# Fitting a nanobody to the surface of AmpD

The starting design is a 119-residue nanobody that rests all three of its binding loops, CDR1, CDR2 and CDR3, against a largely loop-built surface. That surface belongs to AmpD, the 1,6-anhydro-N-acetylmuramyl-L-alanine amidase of Citrobacter freundii. All structures and binding effects here are predicted by computer, not measured in a laboratory.

Target sequence: MLLDEGWLAEARRVPSPHYDCRPDDENPSLLVVHNISLPPGEFGGPWIDALFTGTIDPNAHPYFAGIAHLRVSAHCLIRRDGEIVQYVPFDKRAWHAGVSSYQGRERCNDFSIGIELEGTDTLAYTDAQYQQLAAVTNALITRYPAIANNMTGHCNIAPERKTDPGPSFDWARFRALVTPSSHKEMT

Starting nanobody: QVQLVESGGGVVQPGRSLRLSCAASGFTISIYGMGWYRQAPGKQRELVAYISPDGGIKRYADSVKGRFTISRDNSKNTMYLQMNSLKPEDTAVYYCARYNQYVDEPDYWGQGTQVTVSS

Modelled complex:
């Protein structure tokens, strides 16, 4: 999996206007795993792309009236079948974390990469999603080595009202597919 | 029109129980996360309990864990907070809140119901 100017070569590219520069052009050092389904509990529709590009029709579903005004994005989405969609180049700040803290540092958007898994808190993620998340993460670690030791869920950086990626996300399985080790870095 | 109406508050002695209800109208709660917040005089509003849209995930503030139970009945469009073993520090206005689980903050609030725990 190759990066080209902050974009994954193998991803379907859907450029979002919902991004800006990271303060001081800081390299990202944290991976944040999220989940999303739109409408909630439904998969496969165009609505996640529409939300993250600011084009979601507030009248297309009752849930959308409350979210169509939001200025939010993630860097990537991994759909149920493993399709990777990228909205924001990794060197830019996506708007995914909200009010957040990681190891005493606030505003996690400033230094993190947000990857959404199409899913819910309680439904198992697919094998394709684990393989592709690991593949993206390994490419990110090659470019941004600090990520190897800084991978977390949205529920861990945002107090209590965020639950994603939920108890259905198998962290042990994910970490085993990503080979972070102190020996990977030159000692 | 989205409305959340709390009920079941009152004045009770320490150690007693109350059950709060939040009746929703103008939307169907089944696809929303829901929560209870409380605000004591002079303090910031704090999350007490959260429940996911299908009820599969429940979270509680440490101060109420083991004593309070959040639940929902999506067929009645209603959420509940069972408050057992009430303490004077539970005295607050309790607010029902609707989450859109993809945003930072609740998007609709009830008017609140007073709970007072005192001898």
């Amino acid at each position: 999996m190759l990066l080209d100017e902050g974009w994954l070569a193998e991803a379907r590219r859907v450029p979002s206007p919902h991004y800006d520069c990271r303060p001081d052009d800081e390299n990202p050092s944290l991976l944040v795993v999220h989940n999303i389904s739109l409408p909630p509990g439904e998969f496969g529709g165009p609505w996640i792309d529409a939300l993250f590009t600011g084009t979601i029709d507030p009248n297309a579903h009752p849930y959308f009236a409350g979210i169509a005004h939001l200025r939010v994005s993630a860097h990537c989405l991994i759909r149920r079948d493993g399709e990777i969609v990228q909205y924001v180049p990794f060197d830019k700040r996506a708007w995914h974390a909200g009010v957040s803290s990681y190891q005493g540092r606030e505003r996690c958007n400033d230094f993190s990469i947000g990857i959404e898994l199409e899913g819910t808190d309680t439904l198992a993620y697919t094998d394709a999603q684990y393989q592709q998340l690991a593949a993206v993460t390994n490419a990110l670690i090659t470019r941004y080595p600090a990520i190897a030791n800084n991978m977390t869920g949205h529920c861990n950086i945002a107090p209590e009202r965020k639950t994603d990626p939920g108890p259905s996300f198998d962290w042990a399985r994910f970490r085993a597919l990503v080979t972070p080790s102190s020996h990977k870095e030159m000692t | 029109q989205v409305q959340l109406v709390e009920s079941g508050g009152g004045v009770v002695q320490p150690g007693r129980s109350l059950r709060l209800s939040c009746a929703a109208s103008g939307f169907t709660i089944s696809i929303y996360g829901m929560g209870w917040y409380r605000q004591a005089p002079g303090k910031q509003r704090e999350l007490v309990a959260y429940i996911s849209p299908d009820g599969g995930i429940k979270r509680y503030a440490d101060s109420v864990k083991g004593r309070f139970t959040i639940s929902r009945d999506n067929s009645k469009n209603t959420m509940y907070l069972q408050m057992n073993s009430l303490k004077p520090e539970d005295t607050a206005v309790y607010y029902c809140a609707r989450y859109n689980q993809y945003v930072d903050e609740p998007d609709y609030w009830g008017q609140g119901t007073q709970v007072t725990v005192s001898s």

Numbering runs sequentially along each chain, not by an antibody scheme. In CDR1, I31 and Y32 lean on the target's Y63, while CDR2 sets I57 against target D121, T163 and P167. CDR3 places Y102 among the target's I36, L38 and Y63, and D104 forms a salt bridge with target R161.

Each variant applies edits to the parent sequence, meaning the best nanobody so far.

## CDR2 and the middle of CDR3

What happens when S52D, Y99R and Y102F are made together? The variant outperforms the starting design in silico and becomes the parent sequence.

Without its hydroxyl, binder residue 102 gives up a hydrogen bond to the target's S37 backbone and settles among target I36, L38, L51, I67 and L70, a hydrophobic pocket that plausibly suits phenylalanine. Where the binder's Y99 rested against target R161, R99 hydrogen-bonds to that residue's backbone. There are apparent costs: binder D52 sits near the like-charged target D121, and binder D104 loses hydrogen bonds to target V99 and R161. No single edit can claim the gain.

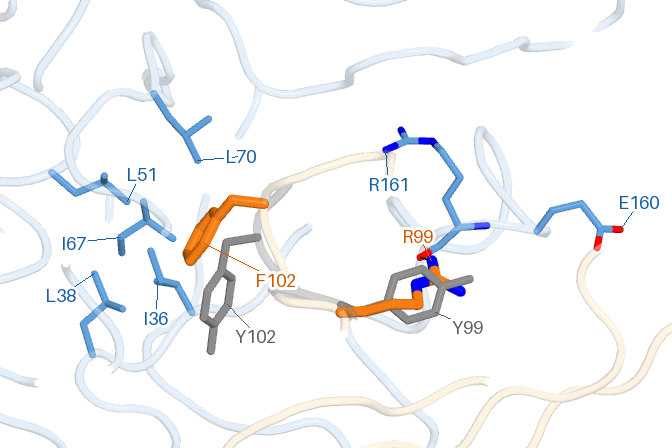
Y102F and Y99R near target I36, L38, L51, I67, L70 and R161, with old side chains in gray, new ones in orange and target residues in blue. These views use one predicted model apiece and draw its polar contacts as dashes; the text goes by what most predictions agree on, which may be fewer bonds.

How does the new parent sequence take I57R, F102I and V103F? These edits are predicted to impair binding severely, and no reliable bound arrangement emerges. They put a charge where I57 met target D121, T163 and P167, remove the ring from the pocket, and add bulk beside target L70. Any of these could be responsible.

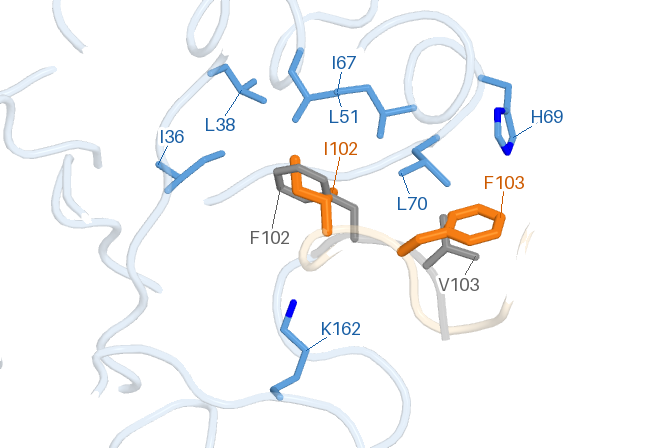
F102I and V103F with target I36, L38, L51, I67 and L70.

What does P53Q do alone? Predicted binding is about the same, so the parent sequence stays. The CDR2 proline has no lasting contact with AmpD, and glutamine only grazes target P40 and G41. Some CDR3 contacts rearrange around target Y63 and V99, with no evident net benefit.

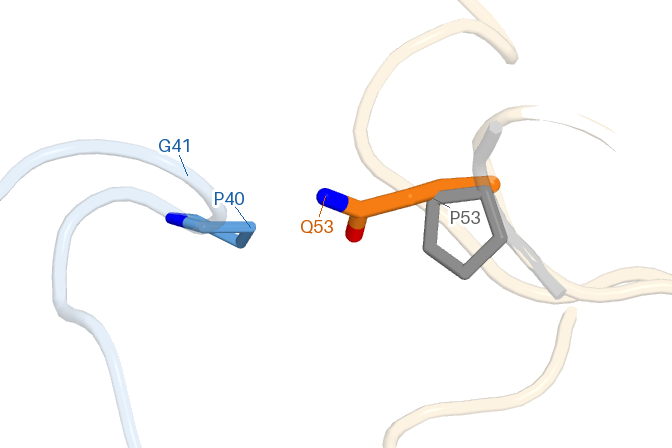
P53Q beside target P40 and G41.

What about I57F, Q101R and F102M? This variant is expected to be a weaker binder, even though its R101 makes salt bridges with target D121 and D164. That arginine also lies near the target's positive K162. Meanwhile F57 keeps only T163 of its former target partners, and M102 no longer reaches target L38 or L70. Lost packing and repulsion may outweigh the new ion pairs.

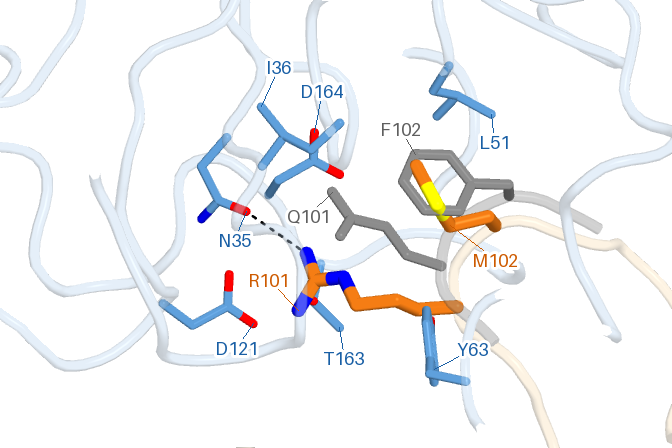
F102M and Q101R with target I36, L51, D121 and D164.

Does Q101L change the picture? It performs about level with the parent sequence in silico and is not kept. Leucine trades glutamine's hydrogen bond to the target's N35 backbone for packing against target P40. The bonds from its own backbone to target Y63 and K162 survive, which may explain the tolerance.

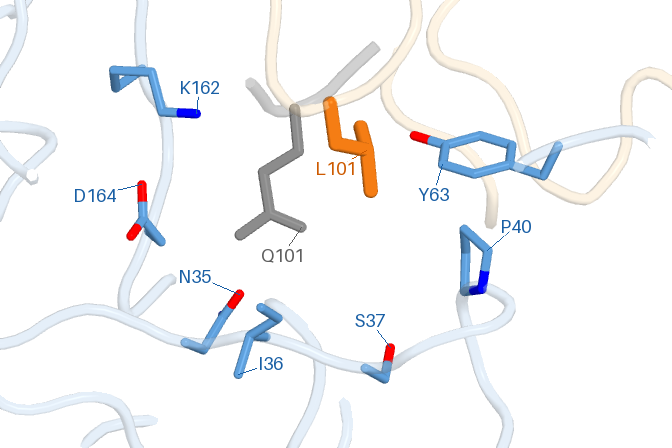
Q101L among target N35, P40, Y63 and K162.

## CDR1 and the contacts around the pocket

How do I31F, I57L and R99I fare together? They underperform the parent sequence by a wide margin in silico. In that sequence, I31 touches target P40 and Y63, I57 covers the patch around target T163, and R99 bonds to the target's R161 backbone. An isoleucine side chain cannot make that bond, but the variant has no dependable placement from which to read a cause.

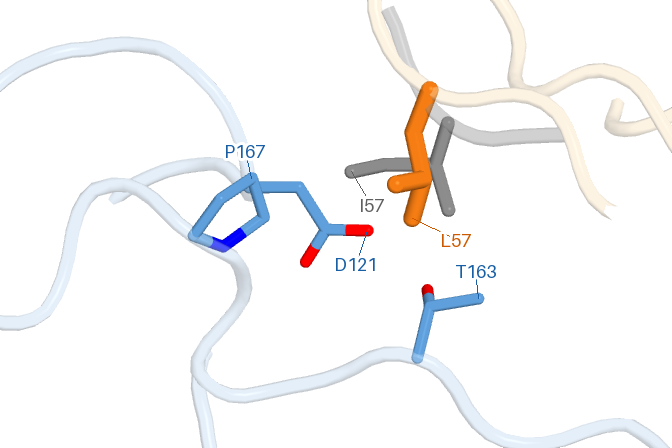
I57L with target D121, T163 and P167.

What follows from Y32W, D54Y and N100I? The combination is predicted to impair binding. W32 still meets target Y63, and Y54 swaps a hydrogen bond with target T122 for bonds to the backbone of target P40 and G41. However, I100 touches target G66 instead of Y63 and I67, and the binder's I31 loses its hold on target P40 and Y63. The new contacts seem not to repay the thinner packing there.

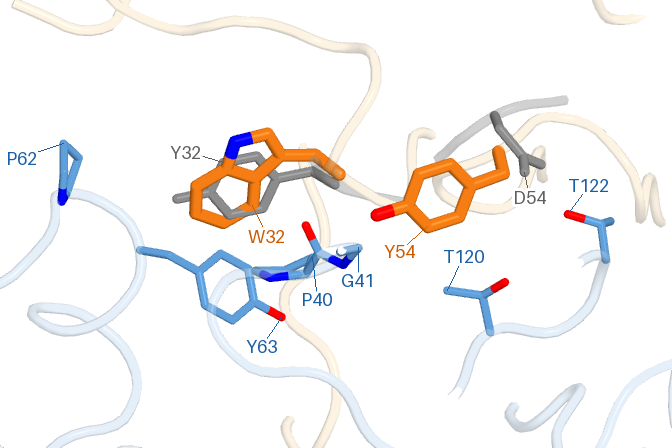
D54Y and Y32W near target P40, G41, Y63 and T122.

And if the edits are I31F, D54G and V103Y? The result is expected to be a stronger binder, and all three edits pass into the parent sequence.

F31 retains target P40 and Y63 and extends to H61. Y103 keeps valine's contact with target L70 while adding hydrogen bonds to target H69 and the G66 backbone, and its own backbone bonds to target K162. Tyrosine, a ring with a polar tip, looks well matched to this mixed edge of the pocket. G54 gives up the bond to target T122, and whether that edit helps or is merely tolerated is unresolved.

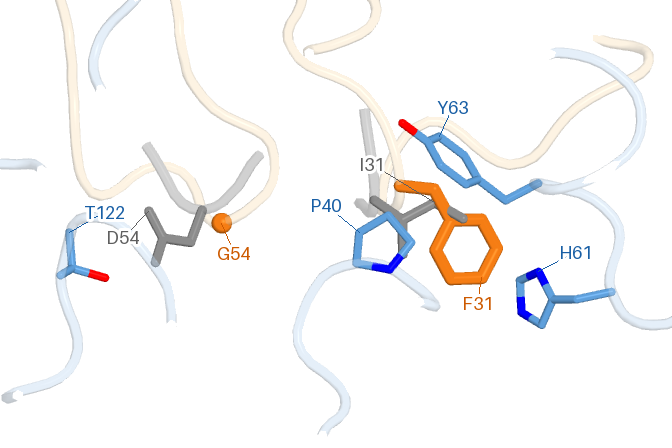
I31F and D54G with target P40, H61, Y63 and T122.

## Around the target's R161 and T163

What is the effect of F31T, R99W and D104Y? The variant is expected to be a much weaker binder, and its position on AmpD is uncertain. It removes the CDR1 ring from target P40, H61 and Y63, and puts bulky aromatics in place of the charged residues beside target R161 and V99. The separate costs cannot be untangled.

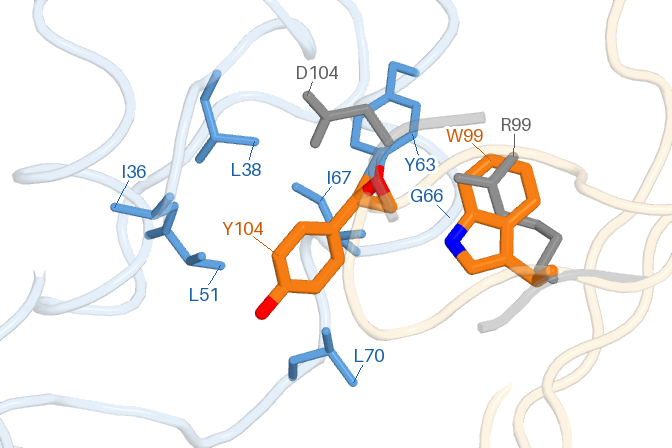
D104Y and R99W, with the old binder laid onto the new pose, near target I36, L38, Y63, I67 and L70.

What does I57L do by itself? It is predicted to improve binding greatly and joins the parent sequence. Isoleucine here was touching target D121, T122 and P167, whereas leucine touches D121, T163 and P167. Elsewhere, binder Q101 gains a bond to the target's N35 backbone, while binder R59 lets go of target K162 and T163.

The two side chains are the same size but branch at different points, so a better shape fit is a reasonable inference, though the contacts hardly explain so large a gain. This same edit appeared earlier in a poorly performing trio with I31F and R99I, a reminder that a group's result need not apply to each member.

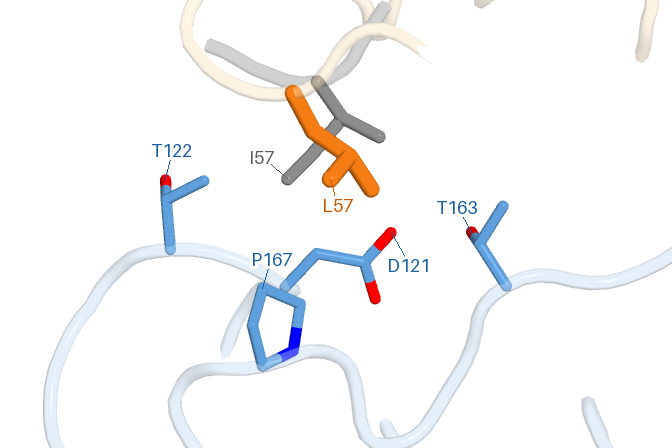
I57L against target D121, T122, T163 and P167.

Where do P53Q, G56L and R99I lead? The variant strongly underperforms in silico. Q53 again just brushes target P40 and G41, and L56 makes fuller contact with target T122. I99, however, loses arginine's bonds to the backbone of target E160 and R161, and binder Y103 loses its bonds to target H69 and K162. Since P53Q was neutral in an earlier parent sequence, suspicion falls on the other two edits.

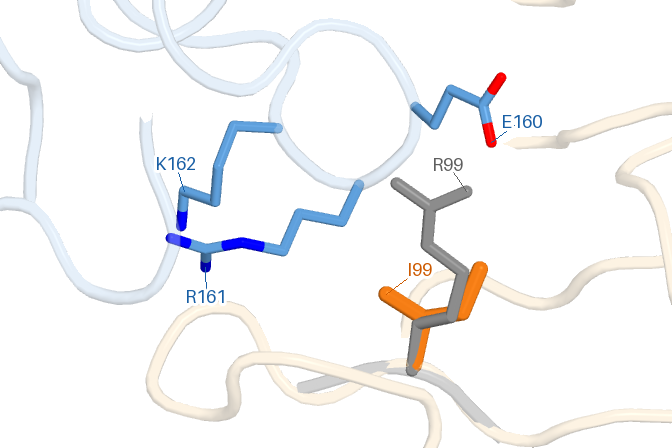
R99I beside target E160, R161 and K162.

How does the interface respond to D52S, R99I and Y103T? These edits are predicted to impair binding sharply. The nanobody shifts on the target, and although S52 picks up target T163, I99 has no stable partner. T103 keeps target L70 but none of tyrosine's hydrogen bonds. Losing polar anchors at both CDR3 positions may be what lets the binder move.

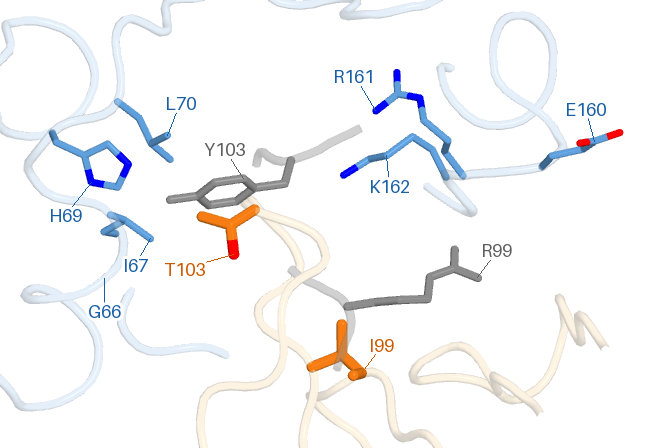
Y103T and R99I with target G66, H69, L70, E160 and R161.

## The hydrophobic pocket and the CDR2 flank

What comes of F31I, N100W and F102W? A far weaker binder is expected, with no trustworthy model of the complex. In the parent sequence, F31 meets target P40 and H61, N100 hydrogen-bonds to target Y63, and F102 occupies the pocket. Two tryptophans so close together may be too bulky for this site, though that is conjecture.

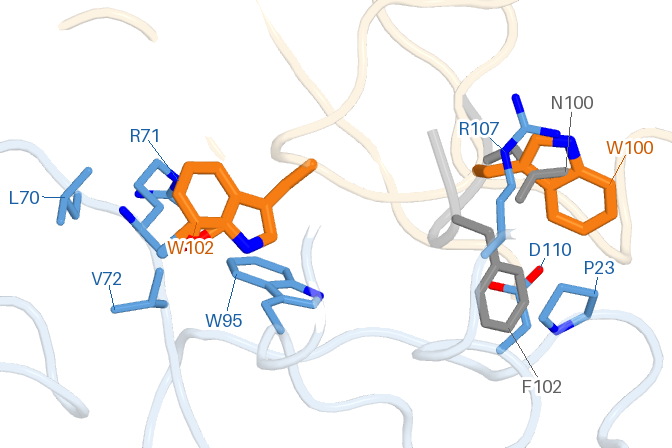
F102W and N100W, with the old binder laid onto the new pose, near target L70, R71, V72 and W95.

Does it matter if D52S alone restores the starting serine? The reversal underperforms in silico, so aspartate stays. Direct contacts do not explain this, since D52 only skims target T122 and S52 has no consistent contact. The effect may be indirect, as binder Q101 and Y103 lose hydrogen bonds to target N35 and K162, respectively.

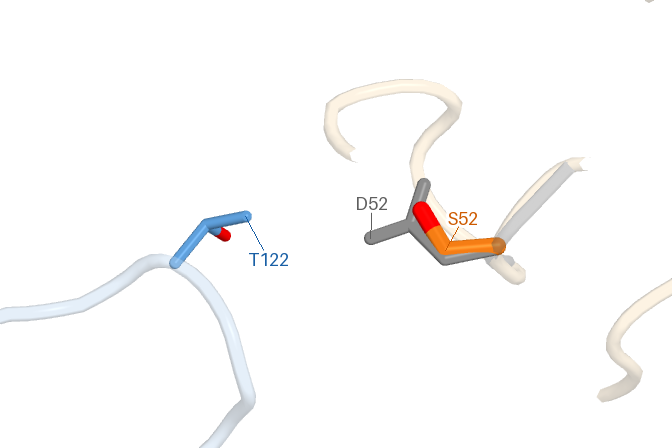
D52S near target T122.

How do R59F, Q101E and F102I compare with the parent sequence? They are predicted to impair binding heavily, leaving no convincing bound position. R59 was only just in reach of target P167, but Q101 bonded to the target's N35 backbone and F102 was seated in the pocket. Glutamate cannot donate the hydrogen bond that glutamine can, and isoleucine offers less surface than the ring, so either might contribute.

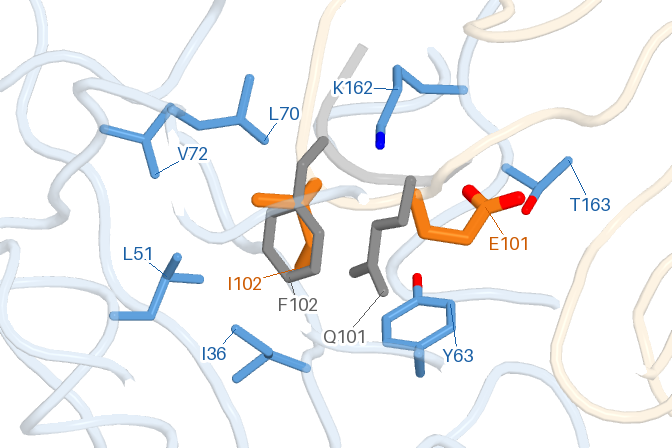
F102I and Q101E with target I36, L51, Y63 and K162.

## What AmpD wants from a binder

The best design overall carries I31F, S52D, D54G, I57L, Y99R, Y102F and V103Y. It far outperforms the starting nanobody in silico, and its interface is predicted with confidence.

Final sequence: QVQLVESGGGVVQPGRSLRLSCAASGFTISFYGMGWYRQAPGKQRELVAYIDPGGGLKRYADSVKGRFTISRDNSKNTMYLQMNSLKPEDTAVYYCARRNQFYDEPDYWGQGTQVTVSS

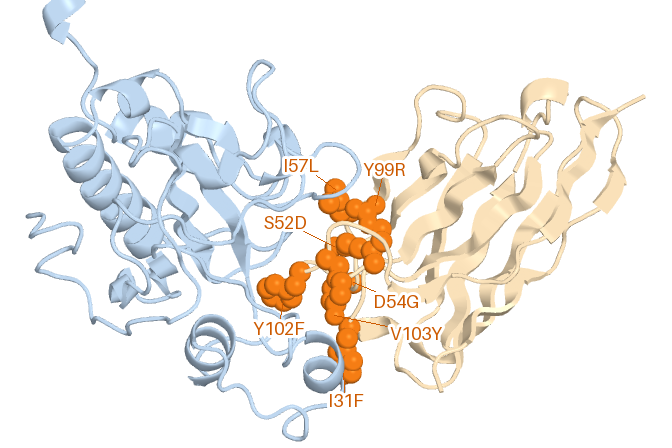
The whole final complex, with the target in pale blue, the binder in pale orange and side chains that differ from the start as orange spheres.

The predictions favor an interface centered on CDR3. Phenylalanine at binder position 102 fills the pocket formed by target I36, L38, L51, Y63 and I67. Around it, Y103 bonds to target G66 and H69, N100 to target Y63, and R99 to the backbone of target E160 and R161. These positions were only edited in groups, so their individual roles are inferred.

The cleanest evidence is in CDR2, where single edits favor leucine over isoleucine at 57, against target D121, T163 and P167, and aspartate over serine at 52. In CDR1, the favored design lays F31 against target P40 and H61. Binder positions 53 and 101 have some latitude, accepting glutamine and leucine, respectively.

The predictions argue against combinations that replace the binder's R99 with isoleucine or tryptophan, swap F102 for an aliphatic or larger side chain, or put a hydrophobic residue at 100. They also caution against accepting new salt bridges or hydrogen bonds at the price of existing packing.